The binder covered a helical surface on a rubrerythrin diiron-binding domain-containing protein from Marispirochaeta. A row of glutamates ran along one side of this surface. Next to them lay a small hydrophobic patch of valine and phenylalanine, bordered by polar and charged side chains.

Target sequence: MKETILRLIDVSMNEYLRYRNSLEKPSLQRLMDTIIDQEREHKSEIEELEEYFFEGITRESMEEGIRSLSKPLDLKDDIAGLKDIMRREEAMADLFENLAGNITETEGRVFFTQYSLDERKHAGLVQSRLELESLT

Starting binder, a nanobody (VHH): QVQLVESGGGLVQPGGSLRLSCAASGFTLRDYLMTWVRQAPGKGPEWIAVISGDFILSRTDSTKGRFTISRDNAKNTLYLQMTSLKPEDTALYYCAKARIYRFRIDYRGPGTQVTVSS

Structure prediction before any mutation:
């Protein structure tokens, strides 16, 4: 399960970097850099977690979340890209929330609840940016 | 701007109780992992308890069962209810926005002093 979660984060980082590199507006670039930087931090921290946190958690138990995160991003313009990133961040938040709910150790629950909250904040930042872009 | 302001400390006799408050502005407490930390002179910082979402993790065995972290989302305020206070609980108590991984503090308040003495 740990390796599956790390691979899902790598997909986010790779897709978000491609989107970020297509942007011309510095404010959108900074937003994406903020999100990508925290995804990198999540990967580094999860890599160091003990394997016992993941005992009894199967790919099958997480299959719906994994499938949802496998959908390709539509990066053809800045607005469509932001909408897809927001949806992916909410899907990541749901994945971490479900993982926290399946972990028996309290420390593991706190770790993955914190990661879920981080992803929801990313979605909120994107939502706020979408509202601003829609006004202009 | 992010701001955390602790209150409710003071001088209390052994066996007494205090409720510490941490008023937050500039961010919504429930969206972050929050902690109470204490620091006594000559000792390192000690994480008492953590709240993240609806989950609470007690970190310090000597305060377990005596100190309770809680959050009021409507007031955007964090609390530490302290009971059965002992002289060894004497310390500066502060709240922090934090990461549980390697106990990183992102932002902390100035703290409130708790002194337990007869």
């Amino acid at each position: 399960m740990k390796e599956t979660i790390l691979r899902l984060i790598d997909v986010s980082m790779n897709e978000y970097l491609r989107y970020r590199n297509s942007l011309e507006k510095p404010s959108l670039q900074r937003l994406m850099d903020t999100i990508i930087d925290q995804e990198r931090e999540h990967k580094s921290e999860i890599e160091e977690l003990e394997e016992y946190f993941f005992e009894g958690i199967t790919r099958e138990s997480m299959e719906e979340g994994i499938r949802s995160l496998s959908k390709p991003l539509d990066l053809k313009d800045d607005i469509a890209g932001l909408k897809d990133i927001m949806r992916r961040e909410e899907a990541m938040a749901d994945l971490f929330e479900n993982l926290a709910g399946n972990i028996t150790e309290t420390e593991g629950r706190v770790f993955f609840t914190q990661y879920s909250l981080d992803e929801r904040k990313h979605a909120g930042l994107v939502q706020s940016r979408l509202e601003l872009e829609s006004l202009t | 701007q992010v701001q955390l302001v602790e209150s409710g400390g003071g001088l209390v006799q052994p066996g007494g109780s205090l409720r510490l408050s941490c008023a937050a502005s500039g961010f919504t407490l429930r969206d972050y992992l929050m902690t109470w930390v204490r620091q006594a002179p000559g000792k390192g910082p000690e994480w008492i308890a953590v709240i993240s979402g609806d989950f609470i993790l007690s970190r310090t065995d000597s305060t377990k069962g005596r100190f309770t972290i809680s959050r009021d989302n409507a007031k955007n305020t964090l609390y530490l209810q302290m009971t059965s206070l002992k002289p060894e609980d004497t310390a500066l108590y502060y709240c922090a926005k934090a990461r549980i991984y390697r106990f990183r503090i992102d932002y902390r308040g100035p703290g409130t002093q708790v002194t337990v003495s007869s």

Nothing was measured at the bench, and all structures and outcomes were computed. Residues were numbered sequentially along each chain, without an antibody numbering scheme. Every edit was made in the binder, and each mutant was built on and compared with the baseline, the best design up to that point.

Y101→R was predicted to weaken binding. In the starting design this CDR3 tyrosine lay against target E45 and E48 and hydrogen-bonded to E48. Arginine might seem a natural partner for glutamates, but the mutant could not be placed reliably on the target. Opposite charge was apparently not enough to replace the ring's fit.

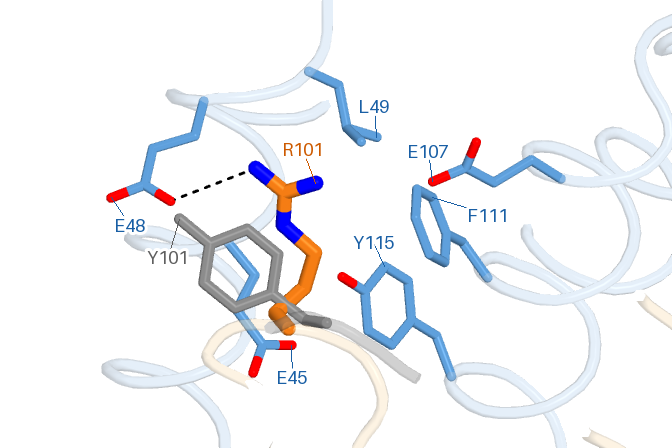
Y101→R near target E45, E48 and F111, with the old side chain gray, the new one orange and target residues blue. Here and below, any dashes link polar atoms that lie close in one sampled model; the discussion ignores those that don't recur across predictions.

R30→I/L33→R sharply decreased predicted affinity. In CDR1, binder R30 had only grazed target L117, while L33 had rested on target Q114. The mutant's binding position was uncertain. A long, charged side chain may have fitted poorly in place of the leucine, though the edits were not tested separately.

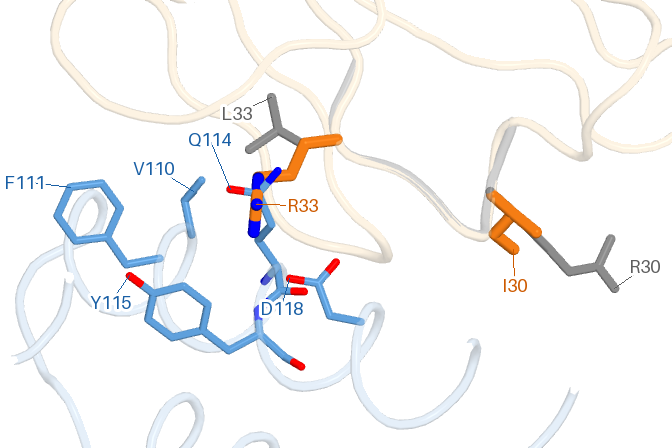
R30→I/L33→R laid onto the baseline's pose, with target V110, F111, Q114, Y115 and D118.

With R104→L, the nanobody was much less likely to bind, by the model. R104 in CDR3 had formed a salt bridge with target E41, which an uncharged leucine cannot do. No dependable complex emerged, suggesting that this charge pair helped hold the loop on the acidic side of the site.

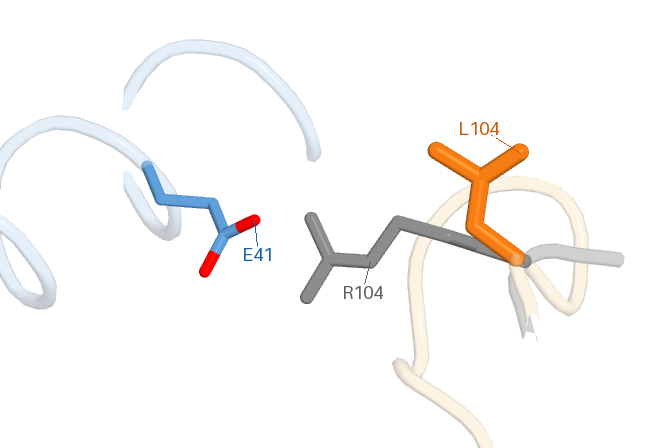
R104→L overlaid on the baseline's pose beside target E41.

V50→Y was expected to reduce affinity greatly. The valine, in CDR2, had made only glancing contact with target V110. The tyrosine mutant had no well-defined placement, perhaps because its ring needed more room than that spot offered. The starting design remained the baseline.

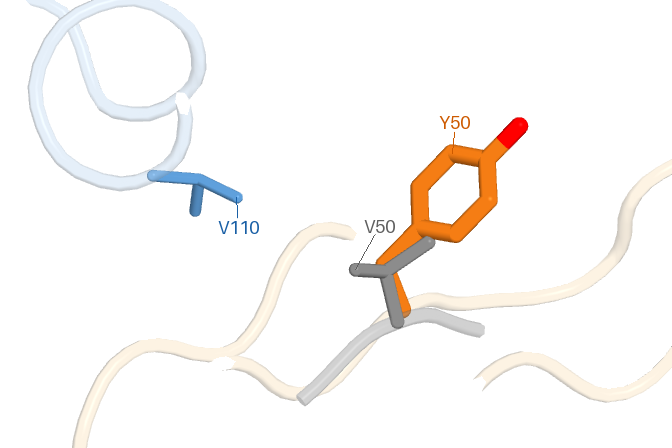
V50→Y next to target V110.

F55→V greatly increased predicted affinity and became the baseline. The CDR2 phenylalanine had leaned on target R109 and T113, whereas valine sat against R109 and V110. Elsewhere, binder D31 gained a backbone hydrogen bond with target K121, and binder R99 lost its salt bridge to target E45. The smaller hydrophobic side chain may have let the nanobody settle more closely over V110.

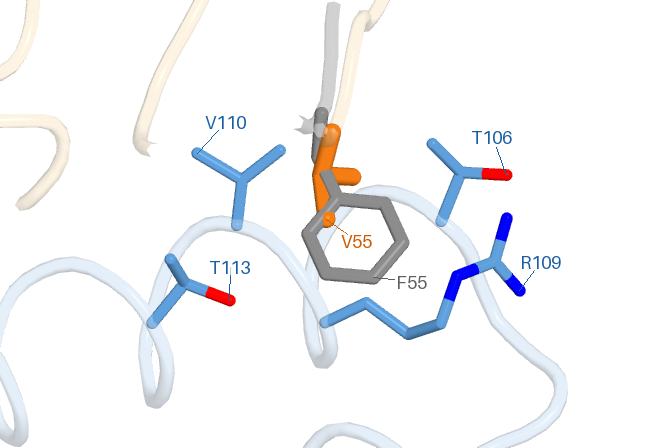
F55→V among target T106, R109, V110 and T113.

Predicted affinity decreased with R99→H/R102→H. In CDR3, R99 had lain against target Q114 and paired with target D118, and R102 had paired with target E48. The histidines, shorter and mostly neutral, only skimmed the target's glutamates. Backbone hydrogen bonding with Q114 also shifted from binder A98 and I100 to D31 and L33. The lost salt bridges were a plausible cause, but neither edit could be singled out.

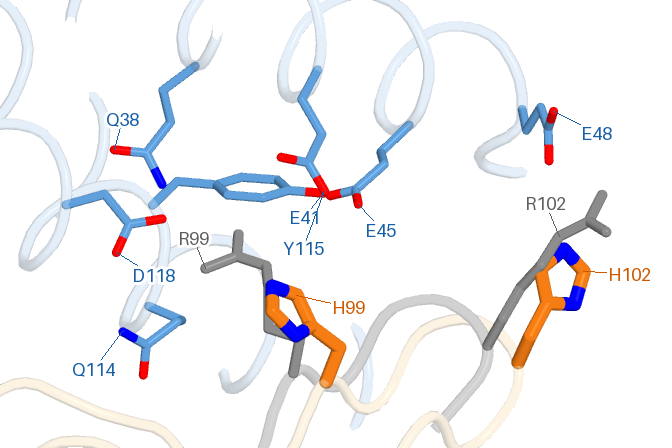
R99→H/R102→H with target E41, E45, E48, Q114 and D118.

F103→E was predicted to strengthen binding and was carried forward. Neither side chain at this CDR3 position kept up a contact with the target, so direct interactions did not explain the gain. In CDR2, however, V50 now packed against target V110 and R59 formed a salt bridge with target E107, which pointed to an indirect effect on how the loops sat.

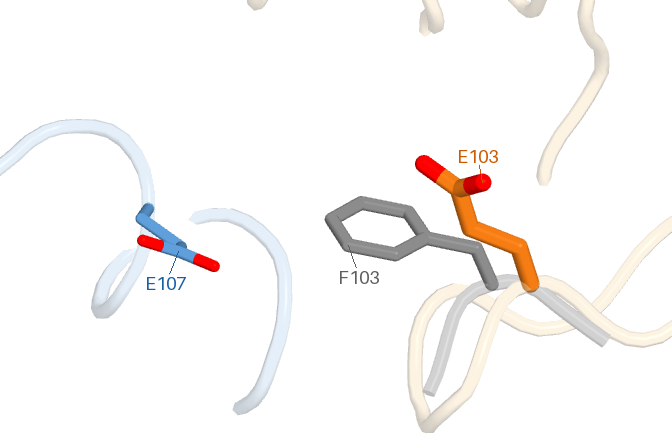
F103→E shown with target E107.

D31→S/R59→H made binding far less likely, by the model. Binder D31 had shared a backbone hydrogen bond with target K121, and binder R59 had supplied the salt bridge to target E107. The mutant's orientation was too uncertain to assign new contacts. Histidine is a poor substitute for arginine in a charge pair, but the loss could have come from either edit or their combination.

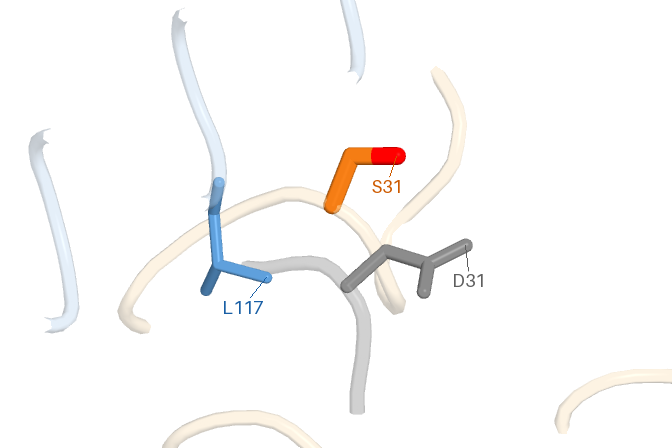
The D31→S edit shown with target L117.

A large drop in predicted affinity followed I100→T. This CDR3 isoleucine had covered target V110 and F111 and made a backbone hydrogen bond to target Q114. Threonine retained only the F111 contact. It branches as isoleucine does but is smaller and more polar, so the patch seemed to need a fuller hydrocarbon side chain.

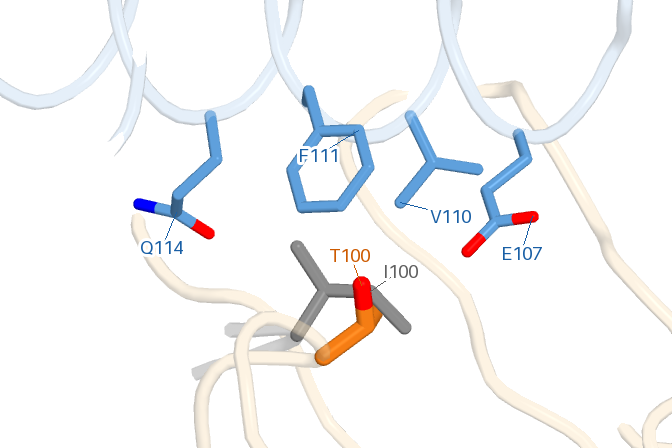
I100→T with target E107, V110, F111 and Q114.

S52→M was predicted to weaken binding markedly. The CDR2 serine had sat at the edge of contact with target V110, T113, Q114 and L117. Methionine pressed against T113, Q114 and L117, but binder V55 came away from target R109. The long side chain may have won its own contacts by pushing the rest of the loop out of place.

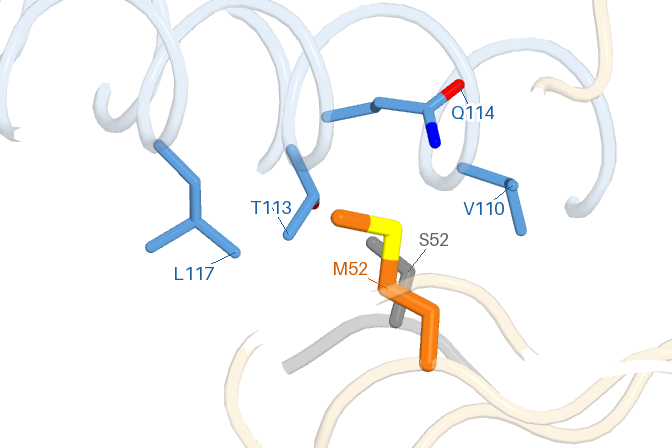
S52→M among target V110, T113, Q114 and L117.

R30→F/R104→N was expected to reduce affinity substantially. Phenylalanine lay against target L117, which binder R30 had hardly reached, but asparagine gave up the salt bridge with target E41 and found no lasting partner. Target Q114 lost its contacts with binder A98, R99 and I100 and hydrogen-bonded to D31, L33 and S52 instead. The earlier R104→L result made the missing charge the likelier cause.

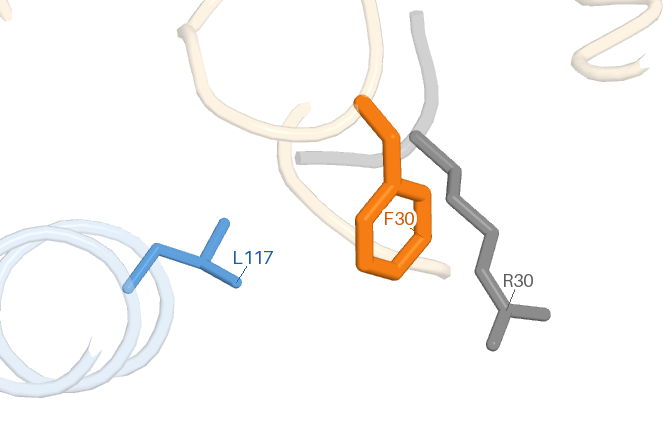
The R30→F edit beside target L117.

For V55→I/Y101→R, predicted affinity fell steeply. Isoleucine kept the valine's contacts with target R109 and V110. Arginine stretched across target E45, E48, L49 and F111 and hydrogen-bonded to the backbone of E48. Binder R99 gained salt bridges with target E41 and E45, and binder R102 a hydrogen bond to target S44, while binder V50 lost its packing on V110. These mostly added contacts did not explain the result, although Y101→R had also fared poorly alone.

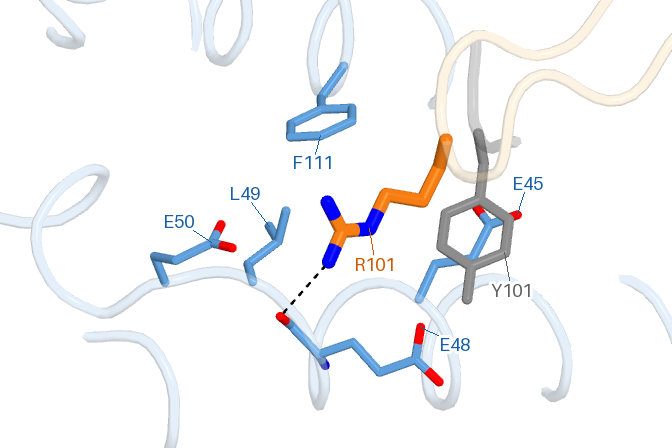
The Y101→R edit with target E45, E48, L49, E50 and F111.

S52→R/I56→M left the nanobody much less likely to bind, by the model. These CDR2 residues had touched the target only lightly, S52 around target T113 and Q114, and I56 at target T106. No trustworthy bound arrangement was found for the mutant. Crowding by arginine would agree with the S52→M result, but a contribution from I56→M could not be excluded.

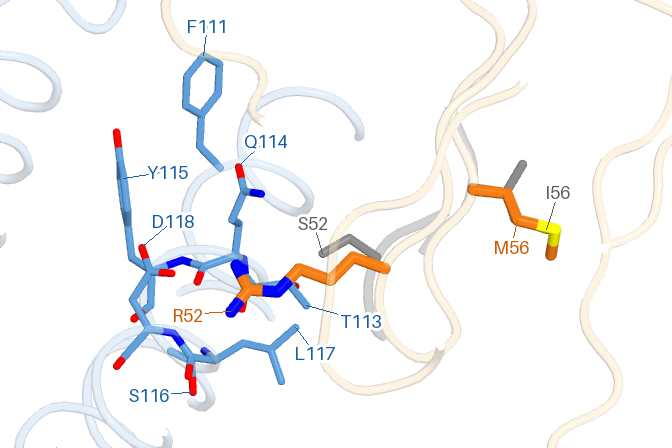
S52→R/I56→M laid onto the baseline's pose, near target T113, Q114, L117 and D118.

R104→L, now on the baseline carrying F55→V and F103→E, was again predicted to weaken binding severely. It removed the same salt bridge to target E41 and again left the complex poorly defined. Gains elsewhere had evidently not made this arginine dispensable.

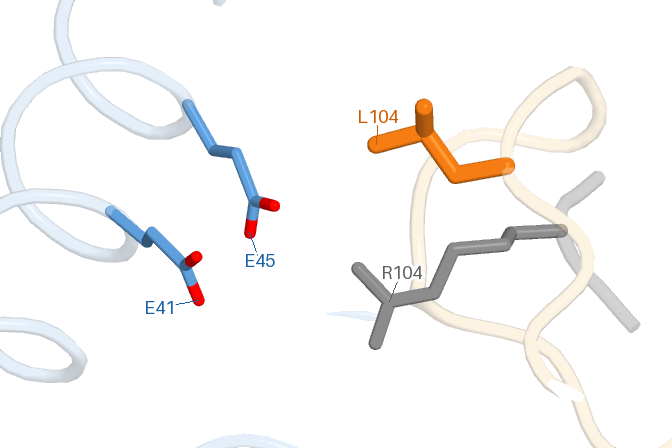
R104→L with target E41 and E45.

S52→V/I100→L was expected to enhance affinity, and both edits entered the baseline. Valine nestled against target V110, T113 and Q114, which serine had only brushed. Leucine preserved the isoleucine's packing on target V110 and F111 and its backbone hydrogen bond to Q114. A compact hydrophobic residue at binder position 52 may have filled space without the crowding suspected for methionine, though the gain could be assigned only to the pair.

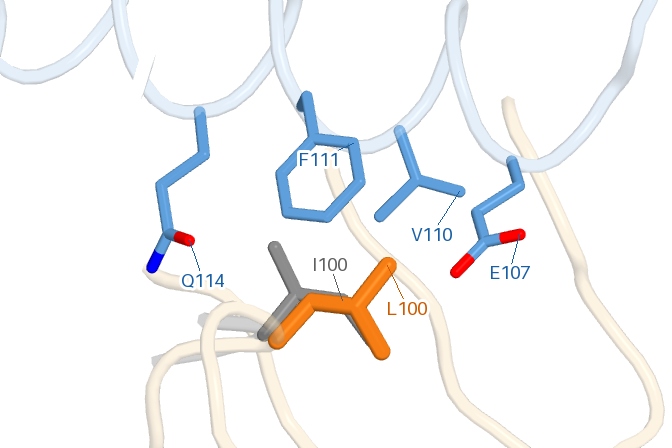
The I100→L edit with target E107, V110, F111 and Q114.

Y32→W/L33→H brought a large decrease in predicted affinity. In CDR1, tryptophan rested on target K121 as tyrosine had, but histidine traded the leucine's packing on target Q114 for faint contact with V110 and Q114. Binder A98 and L100 lost their backbone hydrogen bonds to Q114, and binder Y101 left target F111. The CDR1 changes thus appeared to unsettle CDR3.

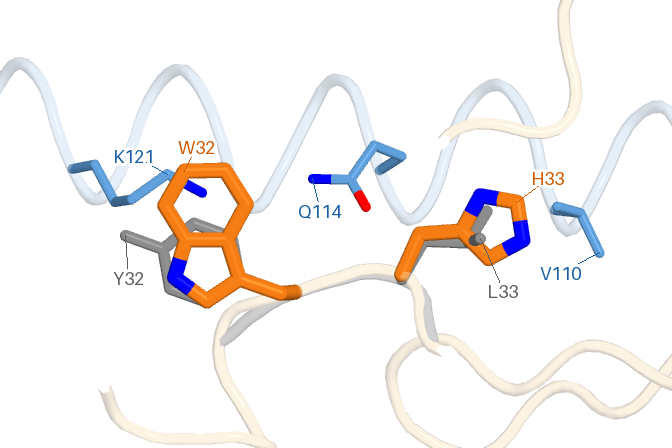
Y32→W/L33→H near target V110, Q114 and K121.

R99→W/Y101→P left predicted affinity about the same and was not kept. Tryptophan gave up the arginine's salt bridge with target D118 but spread over target H42, E45, Q114, Y115 and D118, hydrogen-bonding to E45. Proline still met target E45 and F111, without the tyrosine's hydrogen bond to E48. Binder R102 picked up target S44 and E45, while binder L33 and A98 lost their hold on Q114 and binder L100 its packing on target V110. The new contacts may have roughly offset the losses.

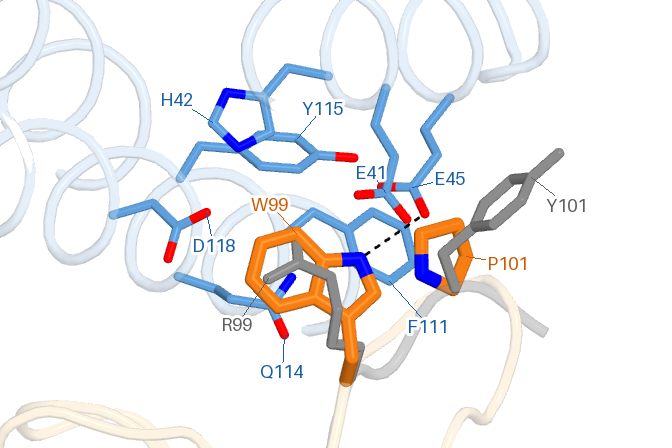
R99→W/Y101→P among target H42, E45, F111, Q114, Y115 and D118.

R59→L had little effect on predicted binding, and the baseline kept its arginine. The salt bridge with target E107 disappeared, and leucine made no persistent contact in its place. That bridge therefore seemed to contribute little, so its loss alone was unlikely to account for the D31→S/R59→H result.

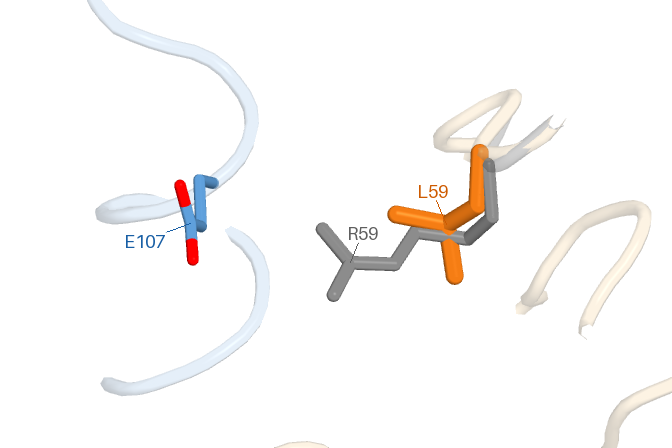
R59→L shown with target E107.

The best design overall carried S52→V/F55→V/I100→L/F103→E. It was predicted to bind far more strongly than the starting nanobody, and its interface was modelled with confidence.

Final sequence: QVQLVESGGGLVQPGGSLRLSCAASGFTLRDYLMTWVRQAPGKGPEWIAVIVGDVILSRTDSTKGRFTISRDNAKNTLYLQMTSLKPEDTALYYCAKARLYRERIDYRGPGTQVTVSS

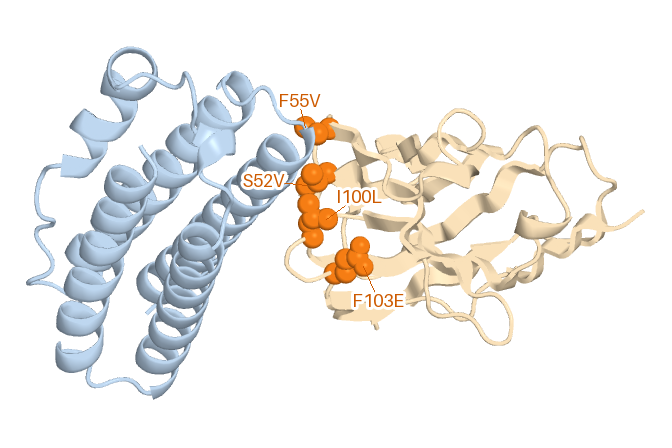
The whole final complex, with the target pale blue, the binder pale orange and the side chains that differ from the start as orange spheres.

Taken together, the predictions favored a binder that covered target V110 and F111 with well-sized hydrophobic side chains: leucine or isoleucine at binder position 100, and compact valines at 50, 52 and 55. They also favored keeping the backbone hydrogen bond from position 100 to target Q114, with binder L33 against that glutamine and D31 and Y32 at target K121. Along the acidic side, they favored binder R104 opposite target E41, and the best design also kept R99 at target D118 and Y101 and R102 at target E48. Tryptophan at 99 and proline at 101 were tolerated as a pair, binder R59 could give way to leucine, and glutamate was preferred to phenylalanine at 103 despite having no steady contact. The changes to avoid, by the model, were long or bulky side chains at 50 or 52, a small polar one at 100, arginine at 101, paired histidines at 99 and 102, and loss of the positive charge at 104.